Student: The target is a carboxymuconolactone decarboxylase family protein from Actinomycetes: MTENNSRIQLRSVMPETSRAQYAVTDTIIARATELGIPRAVLELAFVRVSQVNRCAYCTDVHSRLATKFYTEAGESAEDITRKFALAPGWREAAGVYTDLERAGLDIAEAVTSVEHGALPDEDYDRLRAQLGDDVLTVFLMGCINMNVFNRIHLFSHTVVGQP

The starting design is a 90-residue minibinder: GEPVYASIYKDNDGNIIVDLDGKVYTMKGMTFEEFLNSDPDAKEFYEDHKDSDKLTVYIVANHFSDEETDELVAEVKKAFPKAKIKVIYV

Computed backbone of the complex, before any changes:
């Protein structure tokens, strides 16, 4: 049933634009792989972006994907569930996340909730020192790109998929 | 030649949508090879690009199971053996 979906399906009506956006996603993921960034950690950051934007569709898609990669990496179902359940309060969840996961969550929130600026210089410099330029760049660009797709799906009223 | 793109995704109703360089089709109840022969324009696209190394096919796997994705990748590779096939989630 698609009763609530009278919206323009943005990905369908501008196919040239859509394929350019797919290429952006592809290149970001490829760069993450080259740098050895665990795909699960990147997808956890994308889940956090999607939670902040209240995109149910994207939260569903990317949490399923993050679960797949965490499972392949050997994480227990209980630990994976905790990572998603506690993500909105990650700063207070000592012992749940690796340093890389915490950095990704931090970046996800900063990219998504911009106001007068994009991170105070001190926080930016700390993340840069921790991650290096290349890894920081991938998380920044990935989270920016997730914001784009969150908005595409929100304005298109994309229906949450079946399990 | 110039780069050429295709994409395959599921719409909100679960239909498999095939976008061949801007022309959009619904693939229903048939293999990908059967689809490519089912429409004159899709057949022309296949004949024009079957040997091309300039074709990129994006499989937007958001609503595909892993098994569906693997099957679709295999079907696309059979039709376009030199194409770059990219599985993405958006």
């Amino acid at each position: 049933m698609t009763e609530n979906n009278s919206r323009i399906q943005l990905r369908s009506v501008m196919p040239e634009t859509s394929r350019a956006q797919y290429a952006v996603t592809d290149t970001i993921i490829a760069r993450a792989t080259e740098l050895g960034i665990p795909r699960a950690v990147l997808e956890l950051a994308f889940v956090r972006v999607s939670q902040v934007n209240r995109c149910a569709y994207c939260t569903d898609v990317h949490s399923r994907l993050a679960t797949k990669f965490y499972t392949e990496a050997g994480e227990s179902a209980e630990d994976i569930t905790r990572k998603f359940a506690l993500a909105p309060g990650w700063r207070e969840a000592a012992g749940v996340y690796t340093d890389l996961e915490r950095a990704g969550l931090d970046i996800a929130e900063a990219v998504t909730s911009v106001e007068h600026g994009a991170l105070p210089d001190e926080d930016y410099d700390r993340l840069r020192a921790q991650l290096g330029d290349d890894v920081l760049t991938v998380f920044l660009m990935g989270c920016i790109n997730m914001n784009v797709f969150n908005r595409i799906h929100l304005f298109s009223h994309t229906v949450v998929g079946q399990p | 030649g110039e780069p050429v793109y295709a994409s395959i995704y599921k719409d909100n109703d679960g239909n498999i949508i095939v976008d061949l360089d801007g022309k959009v089709y619904t693939m229903k109840g048939m293999t990908f090879e059967e689809f490519l022969n089912s429409d004159p324009d899709a057949k022309e696209f296949y004949e024009d690009h079957k040997d091309s190394d300039k074709l990129t096919v994006y499989i937007v796997a958001n609503h595909f199971s892993d098994e569906e994705t693997d099957e679709l990748v295999a079907e696309v590779k059979k039709a376009f053996p030199k194409a770059k096939i990219k599985v993405i989630y958006v």

Where do they meet?

Tutor: Binder strands lie against the target helix bearing Arg19, Tyr22 and Asp26, while loops reach target Tyr57, His153 and Val159. All structures and outcomes here are computed, with no experiment to confirm them. Each variant is compared with its parent, the best design so far.

Student: Binder Tyr9 hydrogen-bonds to target Ser12, and Asn62 to target Tyr57. True or false: Tyr9Leu/Asn62Met is predicted to cost binding.

Tutor: True, a great deal. Leu9 only grazes the target, and Met62 rests against target Tyr57 and Thr158. Neither replaces the hydrogen bonds, which may explain the loss.

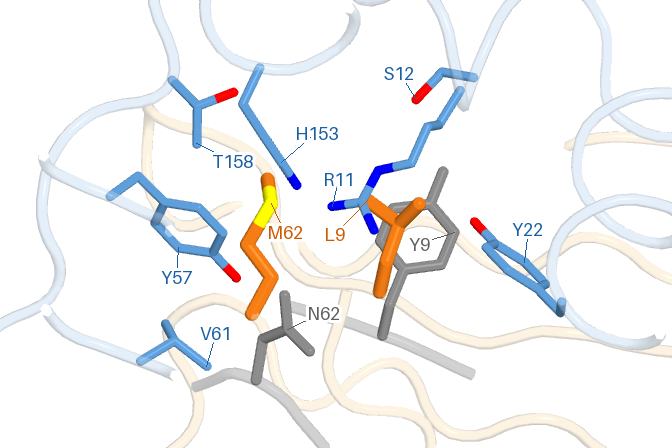
Tyr9Leu/Asn62Met near target Ser12 and Tyr57, with old side chains gray, new ones orange and target residues blue. These views use one predicted model apiece and draw its polar contacts as dashes; only those that persist from model to model count as bonds in the text.

Student: Binder Asn12 hydrogen-bonds to target Val159's backbone, and Asp13 brushes target Thr2. Is Asn12Phe/Asp13Leu expected to increase affinity?

Tutor: No, little change is expected. Phe12 settles against target Gln9, perhaps offsetting the lost bond, and Leu13 finds no lasting partner. The parent stays.

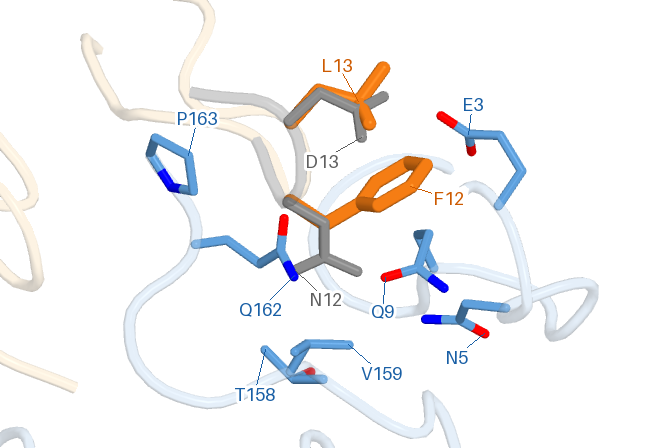
Asn12Phe/Asp13Leu near target Gln9, Thr158 and Val159.

Student: Binder Asp66 forms a salt bridge with target Lys68, and Val90 nestles against target Tyr22, Thr25 and Phe149. Is Asp66Glu/Val90Pro predicted to bind more strongly?

Tutor: No, it appears weaker. The longer Glu66 keeps the charge but loses the bridge, and Pro90 lets go of Thr25. Either could be responsible.

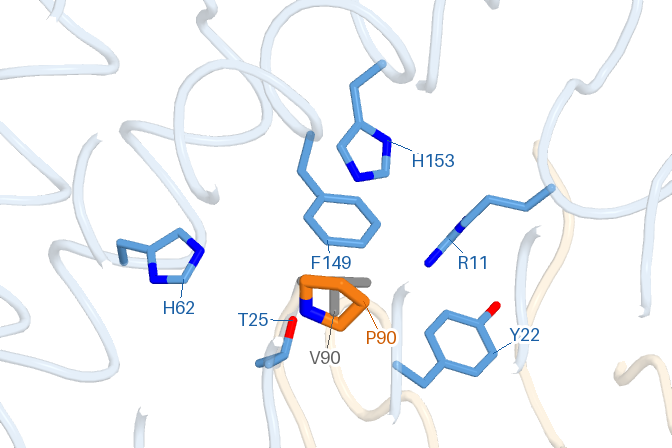
Val90Pro near target Tyr22, Thr25 and Phe149.

Student: Binder Tyr9 bonds to target Ser12, while Ile17 has no regular partner. Sort Tyr9Phe/Ile17Thr by prediction: stronger, weaker or no change.

Tutor: Stronger, and it becomes the parent. Phe9 lies against target Arg11, Thr17 skims Ser12, and binder Ser7 and Asp19 gain contact with target Arg19. A ring plausibly suits arginine's flat end, though the mutations can't be credited separately.

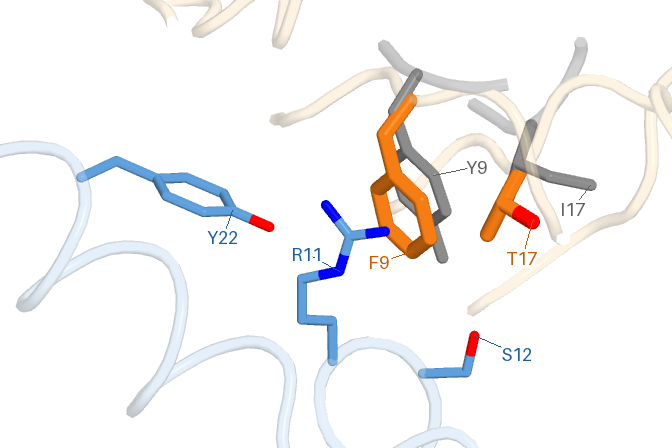
Tyr9Phe/Ile17Thr near target Arg11 and Ser12.

Student: Binder Tyr58 covers target Tyr22 and Ala23, and Lys86 pairs with target Asp26. In the model, does Tyr58Phe/Lys86Asn improve binding, or is it a liability?

Tutor: It's a large predicted liability. Phe58 keeps the ring's contacts, but neutral Asn86 offers Asp26 only a hydrogen bond. The missing salt bridge is a likely cause.

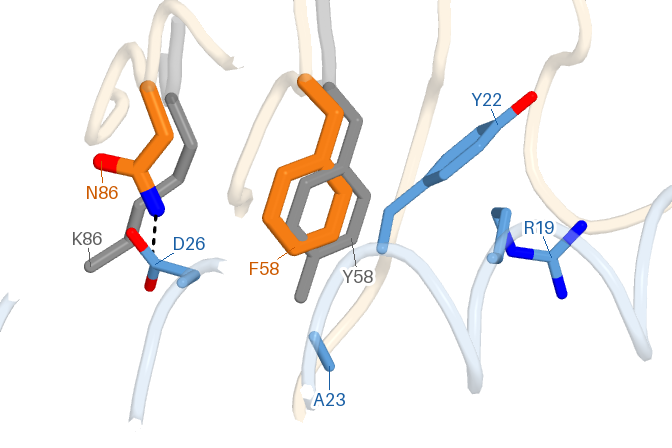
Tyr58Phe/Lys86Asn near target Tyr22, Ala23 and Asp26.

Student: Binder Ala6 grazes target Arg19, and Phe9 leans on target Arg11. Is predicted binding gained or reduced with Ala6Val/Phe9Met?

Tutor: Reduced. Val6 makes no stable contact, and Met9 turns to target Tyr22. A flexible chain may be a poor substitute for the ring beside Arg11.

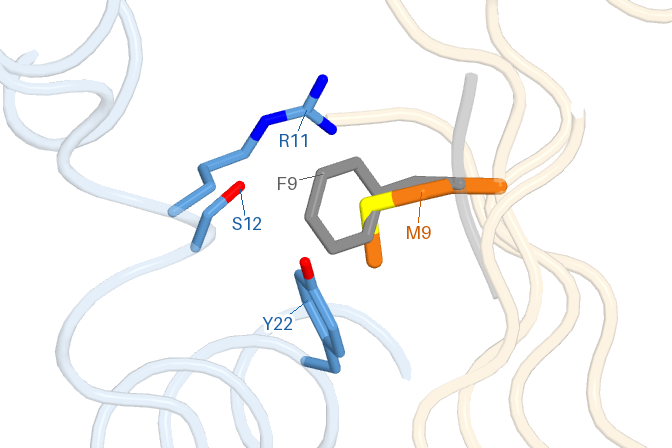
Phe9Met near target Arg11 and Tyr22.

Student: Binder Ala6 sits at the edge of target Arg19, and Ile88 touches target Tyr22. True or false: Ala6Ser/Ile88Val would lower predicted binding.

Tutor: False, it's retained, and the parent stands. Ser6 remains peripheral, while Val88 meets target Tyr22 and Asp26. A smaller branched side chain seems sufficient there.

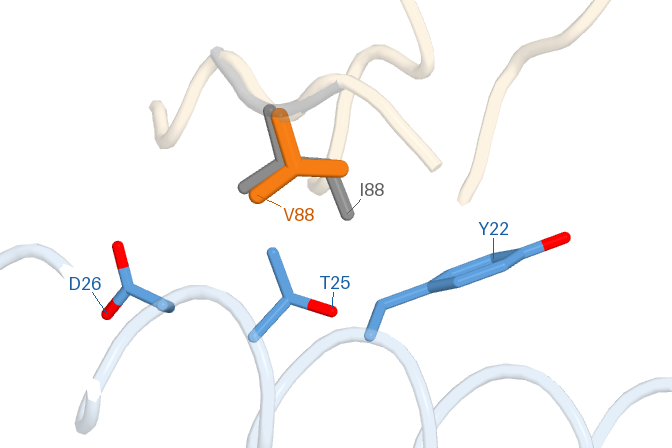
Ile88Val near target Tyr22 and Asp26.

Student: Binder Ser7 touches target Arg19 and Tyr22, and binder Asp19 forms a salt bridge with that arginine. Is Ser7Lys/Asp19Arg expected to increase affinity?

Tutor: No, a large decrease is expected. The variant has no reliable placement, so its contacts are unknown. Long, positive side chains would plausibly crowd and repel target Arg19.

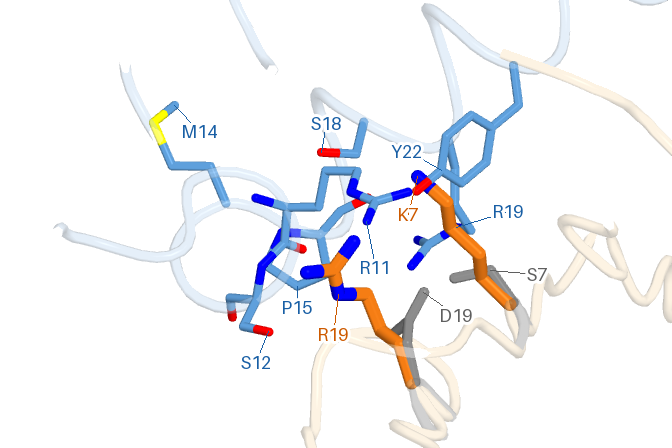
Ser7Lys/Asp19Arg overlaid on the parent's pose, near target Pro15, Arg19 and Tyr22.

Student: Binder Phe9 meets target Arg11, and Val90 meets target Tyr22, Thr25 and Phe149. Is Phe9Glu/Val90Ser predicted to bind more strongly?

Tutor: No, it appears weaker, although Glu9 forms a salt bridge with Arg11 and Ser90 hydrogen-bonds to target His62 and His153. Ser90 leaves Tyr22 and Thr25, so the polar gains probably don't repay the lost packing.

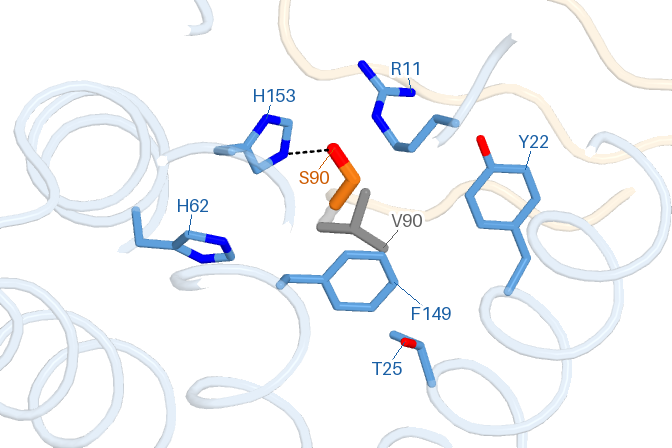
Val90Ser near target Tyr22, His62, Phe149 and His153.

Student: Binder Tyr5 rests against target Arg19, and Phe9 against target Arg11. Which prediction fits Tyr5Phe/Phe9Leu: stronger, weaker or unchanged?

Tutor: Weaker. Phe5 hardly reaches Arg19, and Leu9 leaves Arg11, merely brushing target Tyr22. Looser contact with both arginines may be the cost.

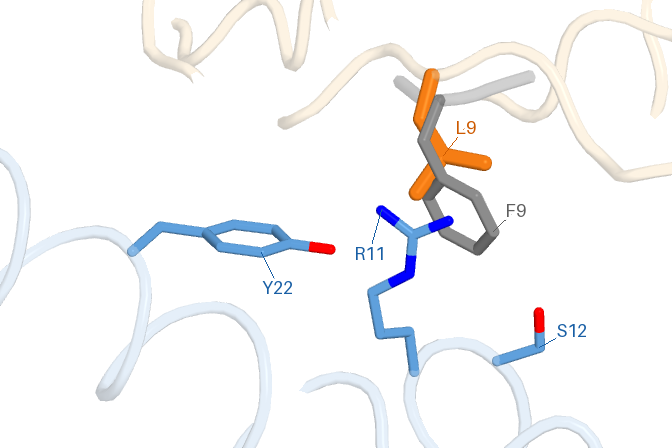
Phe9Leu near target Arg11 and Tyr22.

Student: Binder loop residues Asp21 and Gly22 both skim target Arg19. Is Asp21Arg/Gly22Tyr a predicted improvement or a liability?

Tutor: A liability. Arg21's backbone hydrogen-bonds to target Arg19, but the new tyrosine finds no partner, and binder Tyr5 and Ser7 lose that arginine. Added positive charge or a loop strained without glycine could explain it.

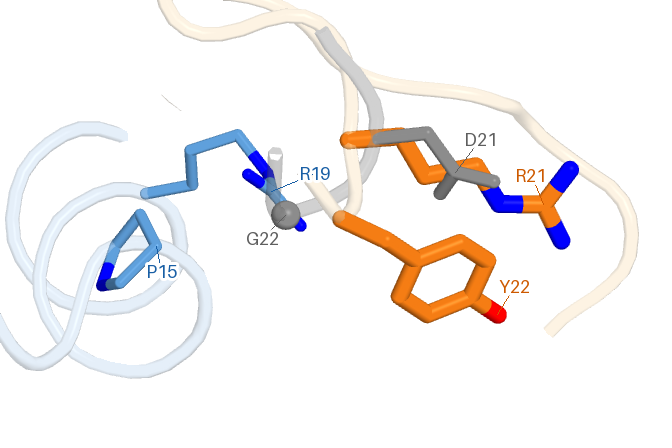
Asp21Arg/Gly22Tyr near target Pro15 and Arg19.

Student: Binder Phe9 contacts target Arg11, and His63 contacts target Tyr57. Is modelled binding gained or reduced with Phe9Tyr/His63Asn?

Tutor: Neither, it's about the same, so the parent remains. Tyr9 keeps Arg11 and bonds to target Ser12's backbone, while Asn63 bonds to Tyr57. Either ring seems acceptable at position 9, and extra hydrogen bonds need not help.

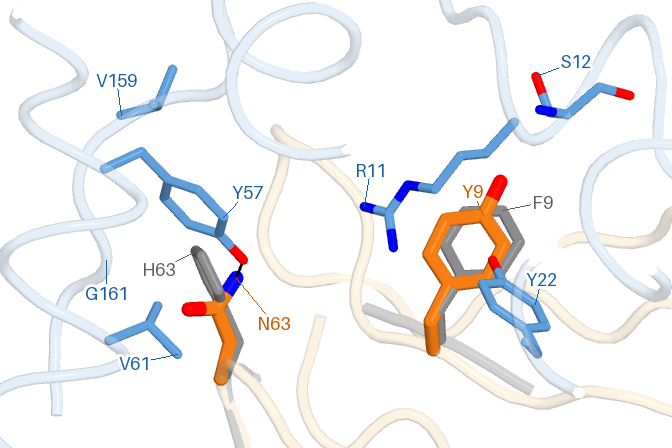
Phe9Tyr/His63Asn near target Arg11, Ser12 and Tyr57.

Student: Binder Phe9 adjoins target Arg11, and Val90 sits among target Tyr22, Thr25 and Phe149. True or false: Phe9Leu/Val90Phe is expected to cost binding.

Tutor: True, by a wide margin. Both new residues touch Arg11, but Phe90 loses Thr25, and binder Ser7 and Asn12 shed contacts. Bulk at position 90 may shift the binder, though losing the ring at 9 could contribute.

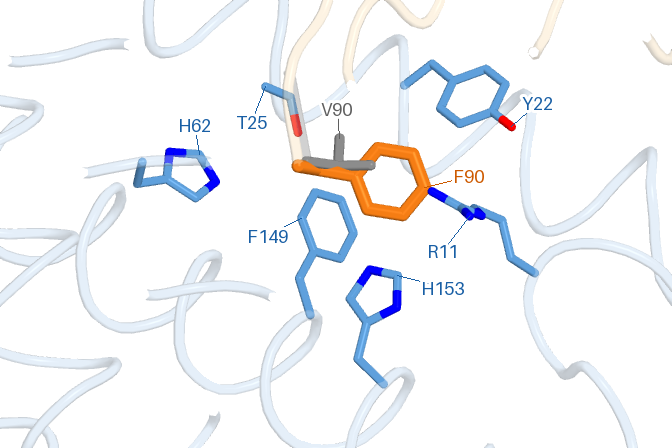
Val90Phe near target Arg11, Tyr22, Thr25 and Phe149.

Student: Binder Val24 touches target Ser12 and Pro15, and Val90 has those same partners as before. Is Val24Leu/Val90Tyr expected to increase affinity?

Tutor: No, a large decrease is expected. Leu24 loses Ser12. Tyr90 hydrogen-bonds to target Arg11 but gives up Thr25, again suggesting that a ring fits this spot poorly.

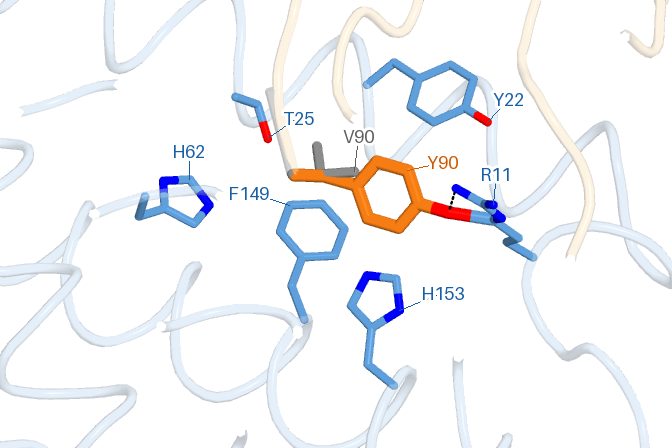
Val90Tyr near target Arg11, Tyr22, Thr25 and His153.

Student: Binder Asn62 hydrogen-bonds to target Tyr57 and touches Val61, while His63 leans on Tyr57. Is Asn62Ser/His63Gly predicted to bind more strongly?

Tutor: Yes, it appears stronger and becomes the parent. Ser62 fits against both target residues, and Gly63 is almost clear of Tyr57. Elsewhere, binder Lys10, Asp11 and Asn12 gain contacts with target Arg11, Gln9 and Arg7, respectively. Smaller loop residues may let the binder reseat, so the lost Tyr57 bond evidently isn't essential.

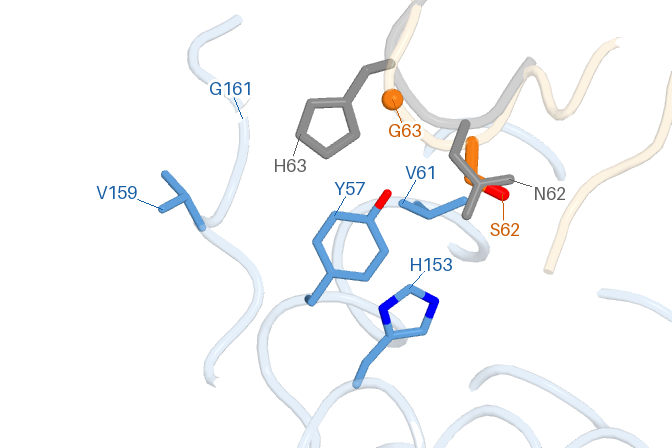
Asn62Ser/His63Gly near target Tyr57 and Val61.

Student: Which design is best overall?

Tutor: The one carrying Tyr9Phe/Ile17Thr/Asn62Ser/His63Gly, with a confidently modelled interface and far better predicted binding than the start: GEPVYASIFKDNDGNITVDLDGKVYTMKGMTFEEFLNSDPDAKEFYEDHKDSDKLTVYIVASGFSDEETDELVAEVKKAFPKAKIKVIYV

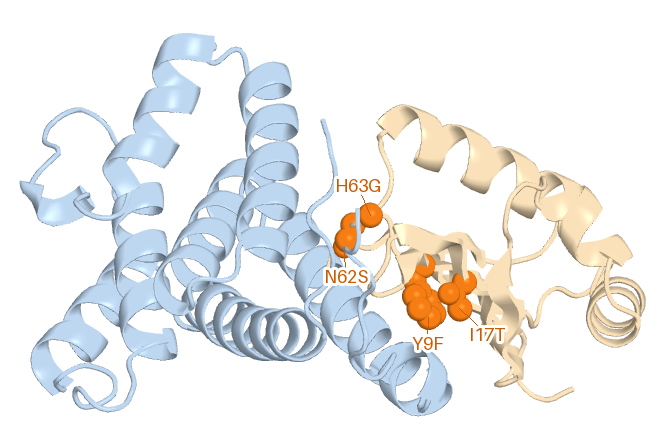
The final complex, with the target pale blue, the binder pale orange and changed side chains as orange spheres.

Student: What does this target want from a binder?

Tutor: Mutations come in pairs, so single-position preferences are inferences. The predictions favor an aromatic ring at binder position 9 beside target Arg11, and compact, nonpolar Val90 against target Tyr22, Thr25 and Phe149. Binder Tyr58, Val60 and either isoleucine or valine at 88 also cover Tyr22.

They favor complementary charges, with binder Asp19, Asp66 and Lys86 facing target Arg19, Lys68 and Asp26. Binder Tyr5 and small Ser7 suit target Arg19, and small residues at 62 and 63 suit target Tyr57.

They disfavor positive charge near target Arg19, nonaromatic residues at binder position 9, and proline, serine or aromatics at 90, even where these add a polar contact.